A nanobody against CutA, edit by edit

The nanobody covers a surface of strands and loops on the divalent-cation tolerance protein CutA from Micrococcaceae. The patch is rich in aspartate and glutamate, with aromatic side chains lying among the acids.

Target sequence: MTQTPDAEPAPQSPRHVTVQTTADSSEAAEKLASAVVDAQLAACAQVSEIRSFYRWKGDVHHDPEWLVTFKTTASSAPEVQQMLLEQHPYEEPEIIVQPIISGSPGYLDWVSENSRGTGS

Starting nanobody sequence: EVQLVESGGGLVQPGGSLRLSCAASGFLIFRSRMSWVRQAPGKGLEWVATIRALSGSTDYVDSVKGRFTISRDNAKKSLYLQMNSLRAEDTAVYYCAKTRGKFGEFDSRGQGTLVTVSS

Every structure and outcome here comes from computation, with nothing measured in an assay. Residues are numbered sequentially along each chain, not by an antibody scheme. Each mutant is made from the best design so far, called the parent sequence, and compared with it. Edits are always in the binder, whose three binding loops are CDR1, CDR2 and CDR3.

1. Leu28Thr in CDR1 is paired with Lys98Met in CDR3. Leu28 rests against the target's Asp24, Asp63 and Glu65, with a backbone hydrogen bond to Asp24, while Lys98 hydrogen-bonds to the backbone of the target's Pro89. Set against the parent sequence, this mutant is a weaker predicted binder. It cannot be placed reliably on CutA, so its contacts are unknown, and neither edit can be blamed alone.

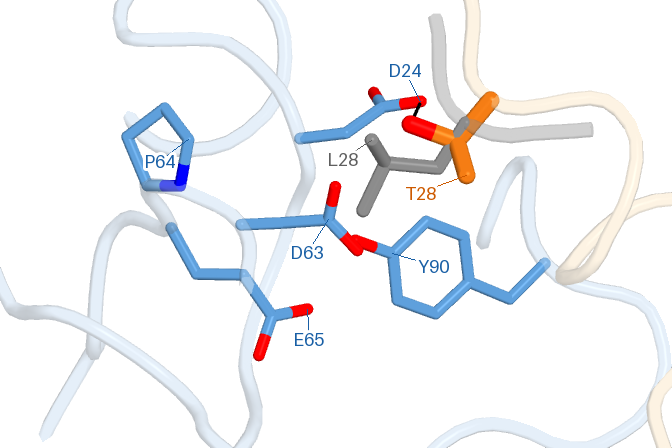
Leu28Thr, with the old side chain in gray, the new one in orange and target residues, including Asp24, Asp63 and Glu65, in blue. These views use one predicted model apiece and draw its polar contacts as dashes; only those that persist from model to model count as bonds in the text.

2. Arg52Lys and Leu54Lys both fall in CDR2, where Arg52 forms a salt bridge with the target's Glu91 and Leu54 lies against its Glu92. Carrying both lysines, the nanobody is predicted to bind worse than the parent sequence. No dependable binding geometry emerges, but adding positive charge near these acids is apparently not enough.

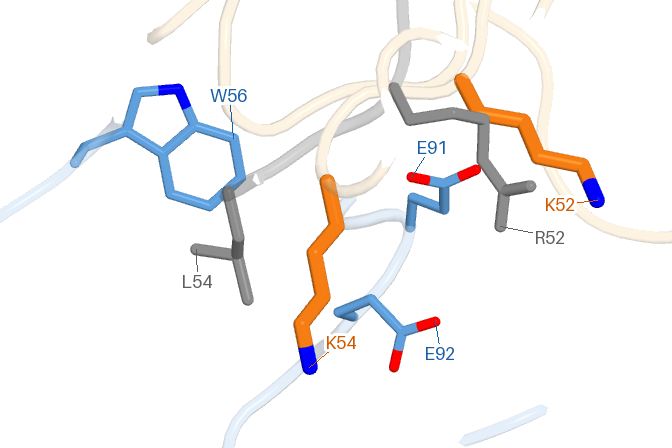
Arg52Lys and Leu54Lys beside the target's Trp56, Glu91 and Glu92.

3. Arg31Leu replaces a CDR1 arginine that makes a salt bridge to the target's Glu65, leans on its Tyr90 and shares a backbone-to-backbone hydrogen bond with its Glu91. The edit seems to hurt predicted binding. Leucine's placement is uncertain; it could offer a nonpolar surface to the tyrosine, but cannot pair with an acid, which may explain the loss.

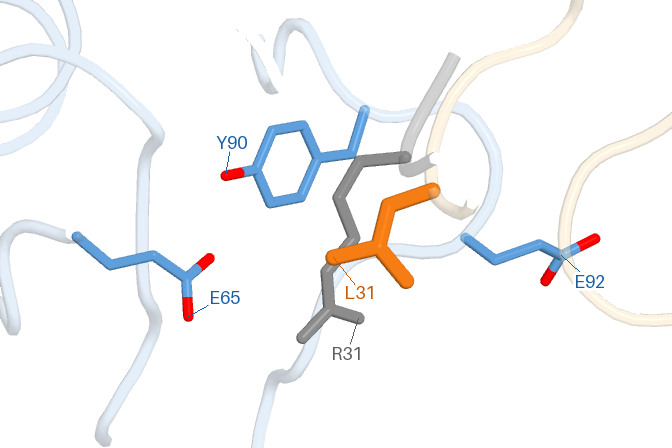
Arg31Leu with the target's Glu65, Tyr90 and Glu92.

4. Arg31Asn and Lys98Phe change the residue touching the target's Glu65, Tyr90 and Glu91 and the one bonded to its Pro89. Relative to the parent sequence, they make the modelled interaction weaker, and the new contacts are unresolved. Asparagine is polar but short and uncharged, so a lost salt bridge is plausible, though the phenylalanine may also contribute.

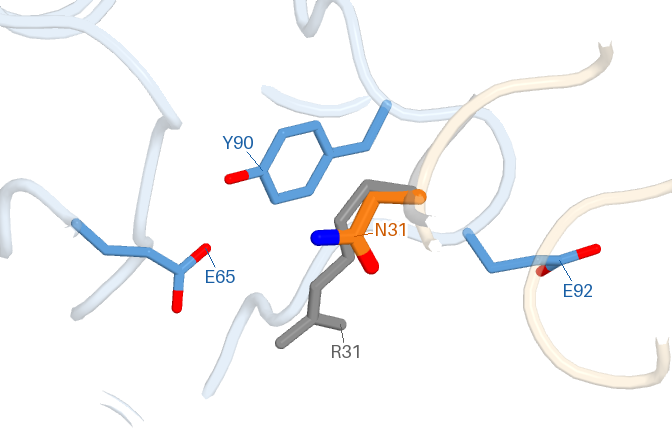
Arg31Asn near the target's Glu65, Tyr90 and Glu92.

5. Arg31Trp puts a large aromatic group where arginine meets the target's Glu65 and Tyr90. This mutant is computed to be a weaker binder than the parent sequence, and yields no trustworthy structure. Bulk does not appear to replace arginine, and the missing positive charge is a feature shared with leucine and asparagine.

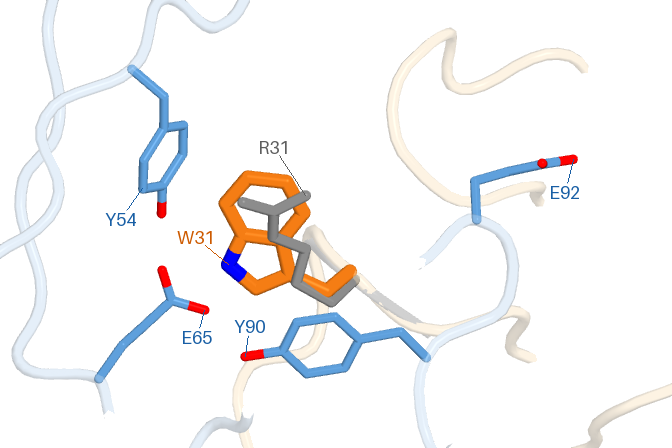
Arg31Trp among the target's Tyr54, Glu65, Tyr90 and Glu92.

6. Arg52Asn shortens and neutralizes the CDR2 side chain that lies along the target's Glu91 and pairs with its charge. With this edit, the nanobody is expected to bind worse than the parent sequence. The asparagine cannot be located with confidence, but losing the salt bridge is a likely cost.

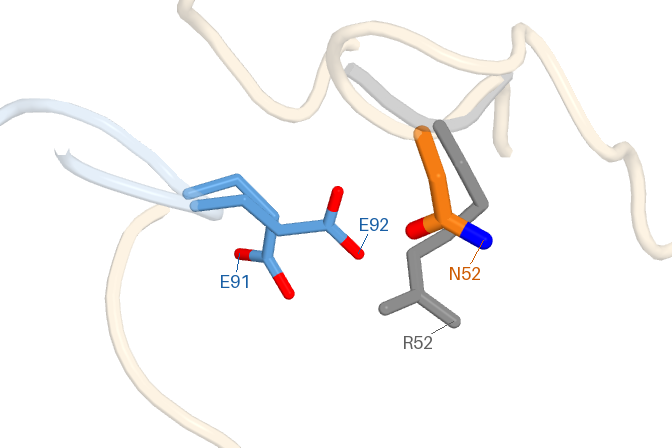
Arg52Asn beside the target's Glu91 and Glu92.

7. Leu28Lys brings a positive charge to the spot where leucine touches the target's Asp24, Asp63 and Glu65. In the prediction, the edit seems to harm binding. There is no reliable complex to inspect, but nearby acids evidently do not guarantee a good site for lysine. Leucine's shape may matter more here.

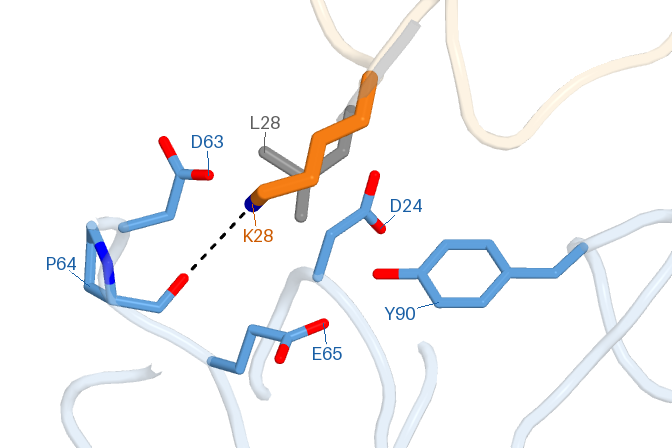
Leu28Lys with the target's Asp24, Asp63, Pro64 and Glu65.

8. Gly56Ile adds a branched side chain to a CDR2 position that only grazes the target's Trp56. The predicted interaction is about as strong as before, so the parent sequence is kept. Isoleucine settles against the target's Glu92, where a nonpolar group next to a charged one probably earns little.

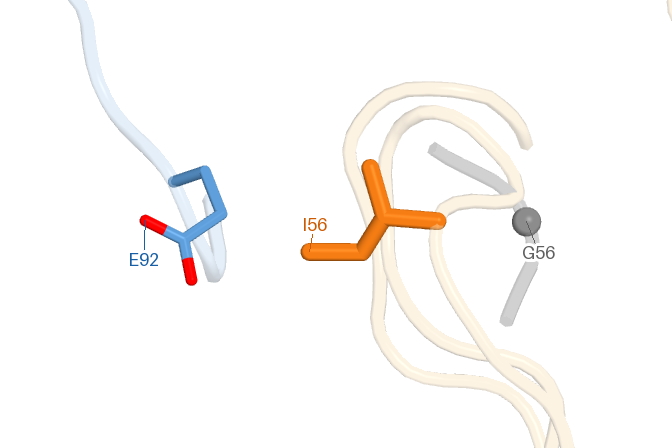
Gly56Ile near the target's Glu92, with the old binder laid onto the new pose.

9. Arg33His alters another CDR1 arginine, this one resting on the target's Glu91 and forming a salt bridge with it. Compared with the parent sequence, the mutant is a weaker predicted binder. Its contacts are uncertain, but histidine is shorter and mostly uncharged at neutral pH, so it probably cannot maintain the pairing.

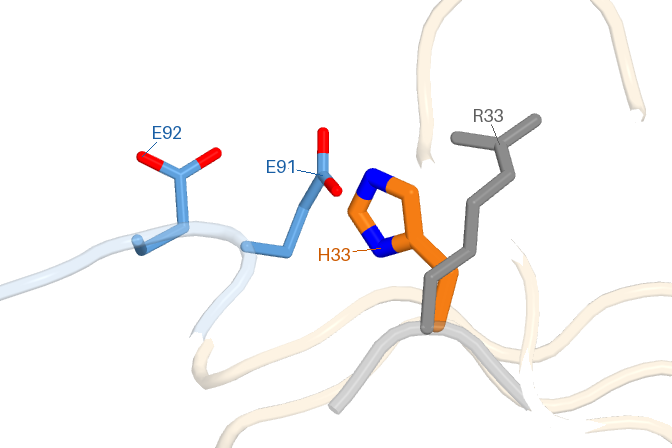
Arg33His beside the target's Glu91 and Glu92.

10. Leu28Asn swaps the leucine lying on the target's Asp24, Asp63 and Glu65 for a polar residue of similar size. Carrying it, the nanobody is modelled as binding worse than the parent sequence, with no settled position on CutA. Together with the threonine and lysine mutants, this suggests a preference for leucine's nonpolar bulk.

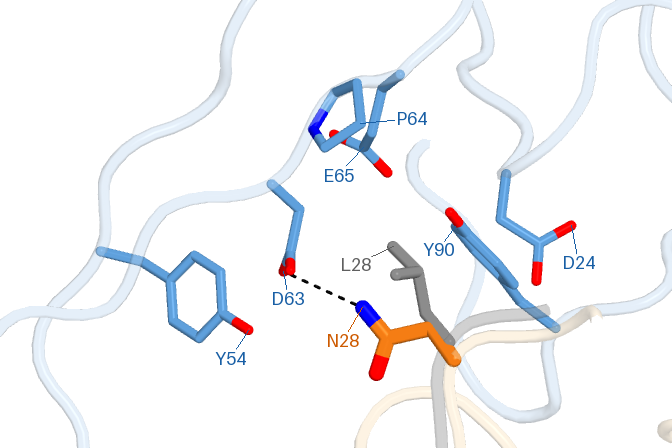
Leu28Asn among the target's Asp24, Tyr54, Asp63 and Glu65.

11. Phe30Tyr adds a hydroxyl to the CDR1 ring that meets the target's Tyr54 and Trp56, while Arg31Ala trims the side chain reaching its Glu65 and Tyr90. The pair seems to hurt computed binding, and the new arrangement is unclear. Losing the arginine could suffice, so little can be concluded about the tyrosine.

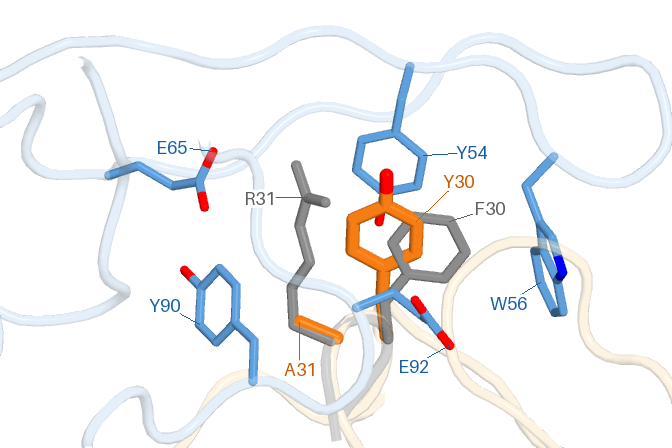
Phe30Tyr and Arg31Ala with the target's Tyr54, Trp56, Glu65 and Tyr90.

12. Arg52Val exchanges a salt-bridging partner of the target's Glu91 for a small hydrophobic residue. Relative to the parent sequence, still the starting design, it weakens the predicted interaction. Valine's contacts cannot be established, but as with asparagine, the result fits a need for arginine's reach and charge.

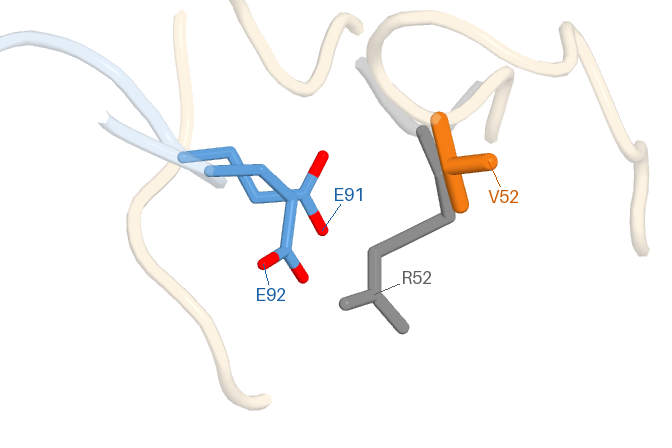
Arg52Val near the target's Glu91 and Glu92.

13. Gly56Asp places an acid where the binder's glycine just brushes the target's Trp56. The mutant is a stronger predicted binder and becomes the parent sequence. Asp56 forms a salt bridge with the target's Lys57, a basic residue on this largely acidic surface. Since isoleucine made no clear difference here, the gain probably comes from matching that charge more than from filling space.

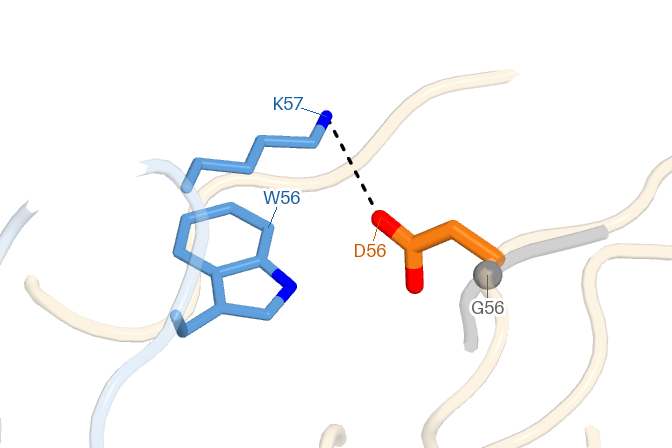
Gly56Asp beside the target's Trp56 and Lys57.

14. Ala53Asn enlarges a CDR2 residue that sits against the target's Glu91 and hydrogen-bonds to it through the binder's backbone. With this edit, the nanobody is predicted to bind far worse than the parent sequence, so alanine stays. No reliable structure shows why. A larger side chain may crowd the close approach to Glu91, on which the binder's Arg33 and Arg52 also converge.

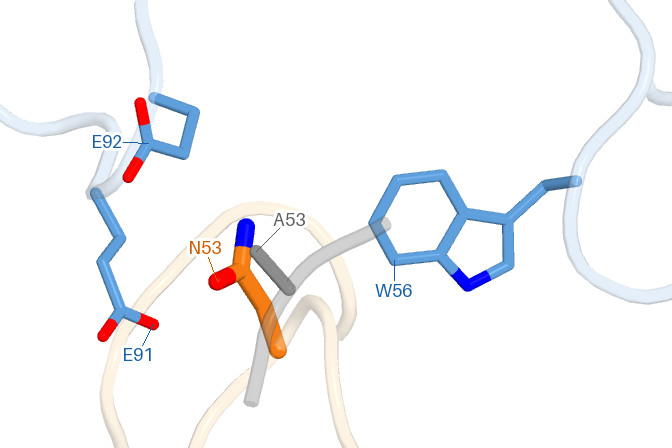
Ala53Asn with the target's Trp56, Glu91 and Glu92.

15. Ser32Tyr in CDR1 comes with Lys98Val in CDR3. In the current parent sequence, both old residues make only glancing contact with the target's Pro89. The edits seem to help predicted binding, and both are carried forward. Tyr32 fits against the target's Asp24, Pro89 and Tyr90 and hydrogen-bonds to Asp24, whereas Val98 has no lasting contact with CutA. Elsewhere, new hydrogen bonds link the binder's Leu54 backbone to the target's Trp56, and the binder's framework Asn74 to the target's Tyr54 and His61. The added contacts may explain the gain, but the two edits' shares cannot be separated.

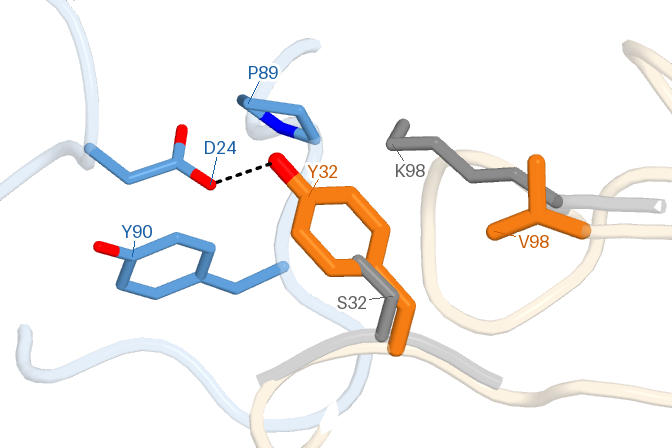
Ser32Tyr and Lys98Val with the target's Asp24, Pro89 and Tyr90.

16. Phe30Leu puts a smaller hydrophobic side chain in place of the ring lying against the target's Tyr54 and Trp56. It makes the modelled interaction stronger and joins the parent sequence. Leu30 touches the same aromatic residues, while the binder's Leu54 loses contact with the target's Glu92. These contacts do not explain the improvement, though leucine may simply fit more comfortably.

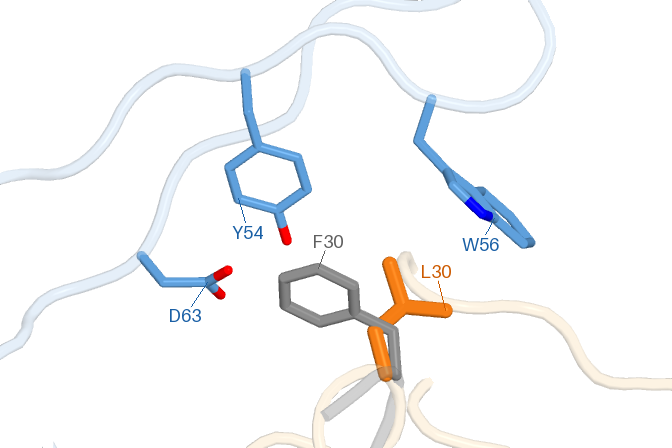
Phe30Leu beside the target's Tyr54, Trp56 and Asp63.

17. Phe27Ile in CDR1 is combined with Gly101Pro in CDR3. Phe27 scarcely reaches the target's Asp24, and Gly101 shares a backbone-to-backbone hydrogen bond with its Pro89. Set against the parent sequence, the mutant is a weaker predicted binder and is dropped. Ile27 remains peripheral, and the binder's Pro101 and Arg100 now rest on Pro89, but the hydrogen bond is gone. Proline lacks an amide hydrogen and restricts the backbone, making it a plausible cause, although neither edit is tested alone.

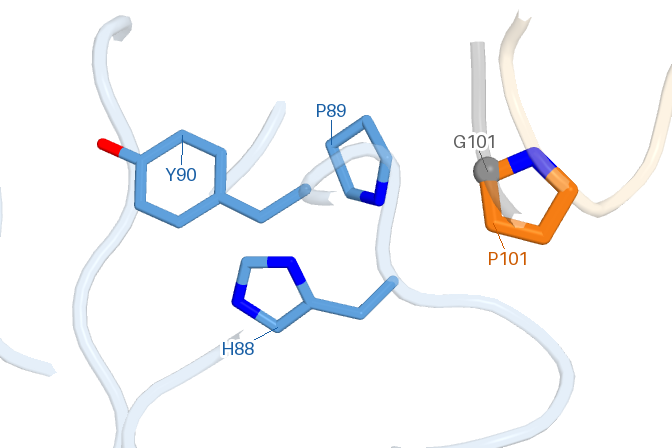
Gly101Pro near the target's His88, Pro89 and Tyr90.

18. Tyr32Phe removes the hydroxyl from a residue that hydrogen-bonds to the target's Asp24 and also lies against its Pro89 and Tyr90. Carrying this edit, the nanobody is expected to bind worse than the parent sequence, so tyrosine stays. The ring keeps its neighbors but loses the hydrogen bond, while the binder's Arg31 gains contact with the target's Tyr54 and a salt bridge to its Asp63. That these gains do not compensate suggests the hydroxyl itself matters.

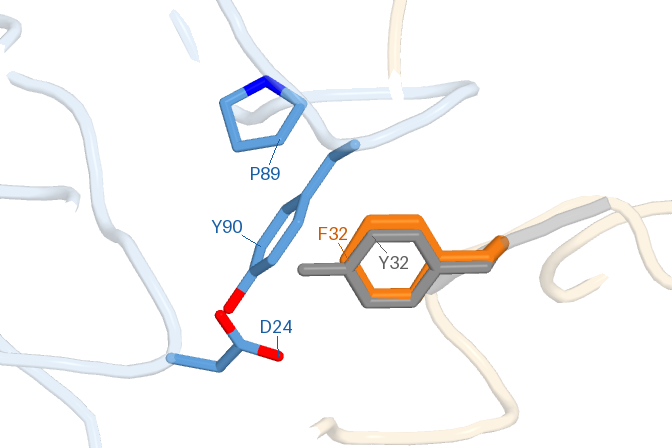
Tyr32Phe with the target's Asp24, Pro89 and Tyr90.

The best design of the series is mutant 16, which carries Phe30Leu, Ser32Tyr, Gly56Asp and Lys98Val. It is predicted to bind far better than the starting nanobody, with moderate confidence in the modelled interface.

Final nanobody sequence: EVQLVESGGGLVQPGGSLRLSCAASGFLILRYRMSWVRQAPGKGLEWVATIRALSDSTDYVDSVKGRFTISRDNAKKSLYLQMNSLRAEDTAVYYCAVTRGKFGEFDSRGQGTLVTVSS

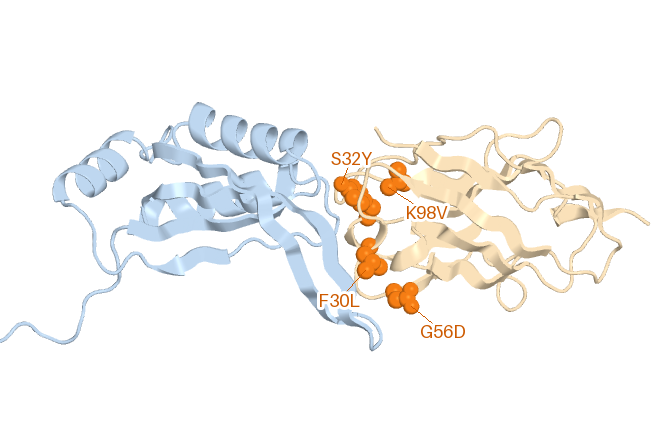
The whole final complex, with CutA in pale blue, the nanobody in pale orange and the side chains that differ from the start as orange spheres.

The predictions favor an interface carried mainly by CDR1 and CDR2, with each charge placed opposite a specific partner. That means arginine at binder position 31 for the target's Glu65, arginines at 33 and 52 for its Glu91, and aspartate at 56 for its Lys57. They also favor leucine at 28 against the target's Asp24, Asp63 and Glu65, leucine at 30 against its Tyr54 and Trp56, tyrosine at 32 to bond with its Asp24, and a small alanine at 53. In the final model, the binder's Asn74 and Gly101 add hydrogen bonds, and its Lys77 and Lys102 pair with the target's Asp63 and Glu92 respectively, though none of these is tested alone.

The predictions argue against replacing the three arginines, making position 28 polar, removing the hydroxyl at 32 and, less certainly, putting proline at 101. Above all, they disfavor the larger asparagine at 53, where the binder's backbone comes close to the target's Glu91.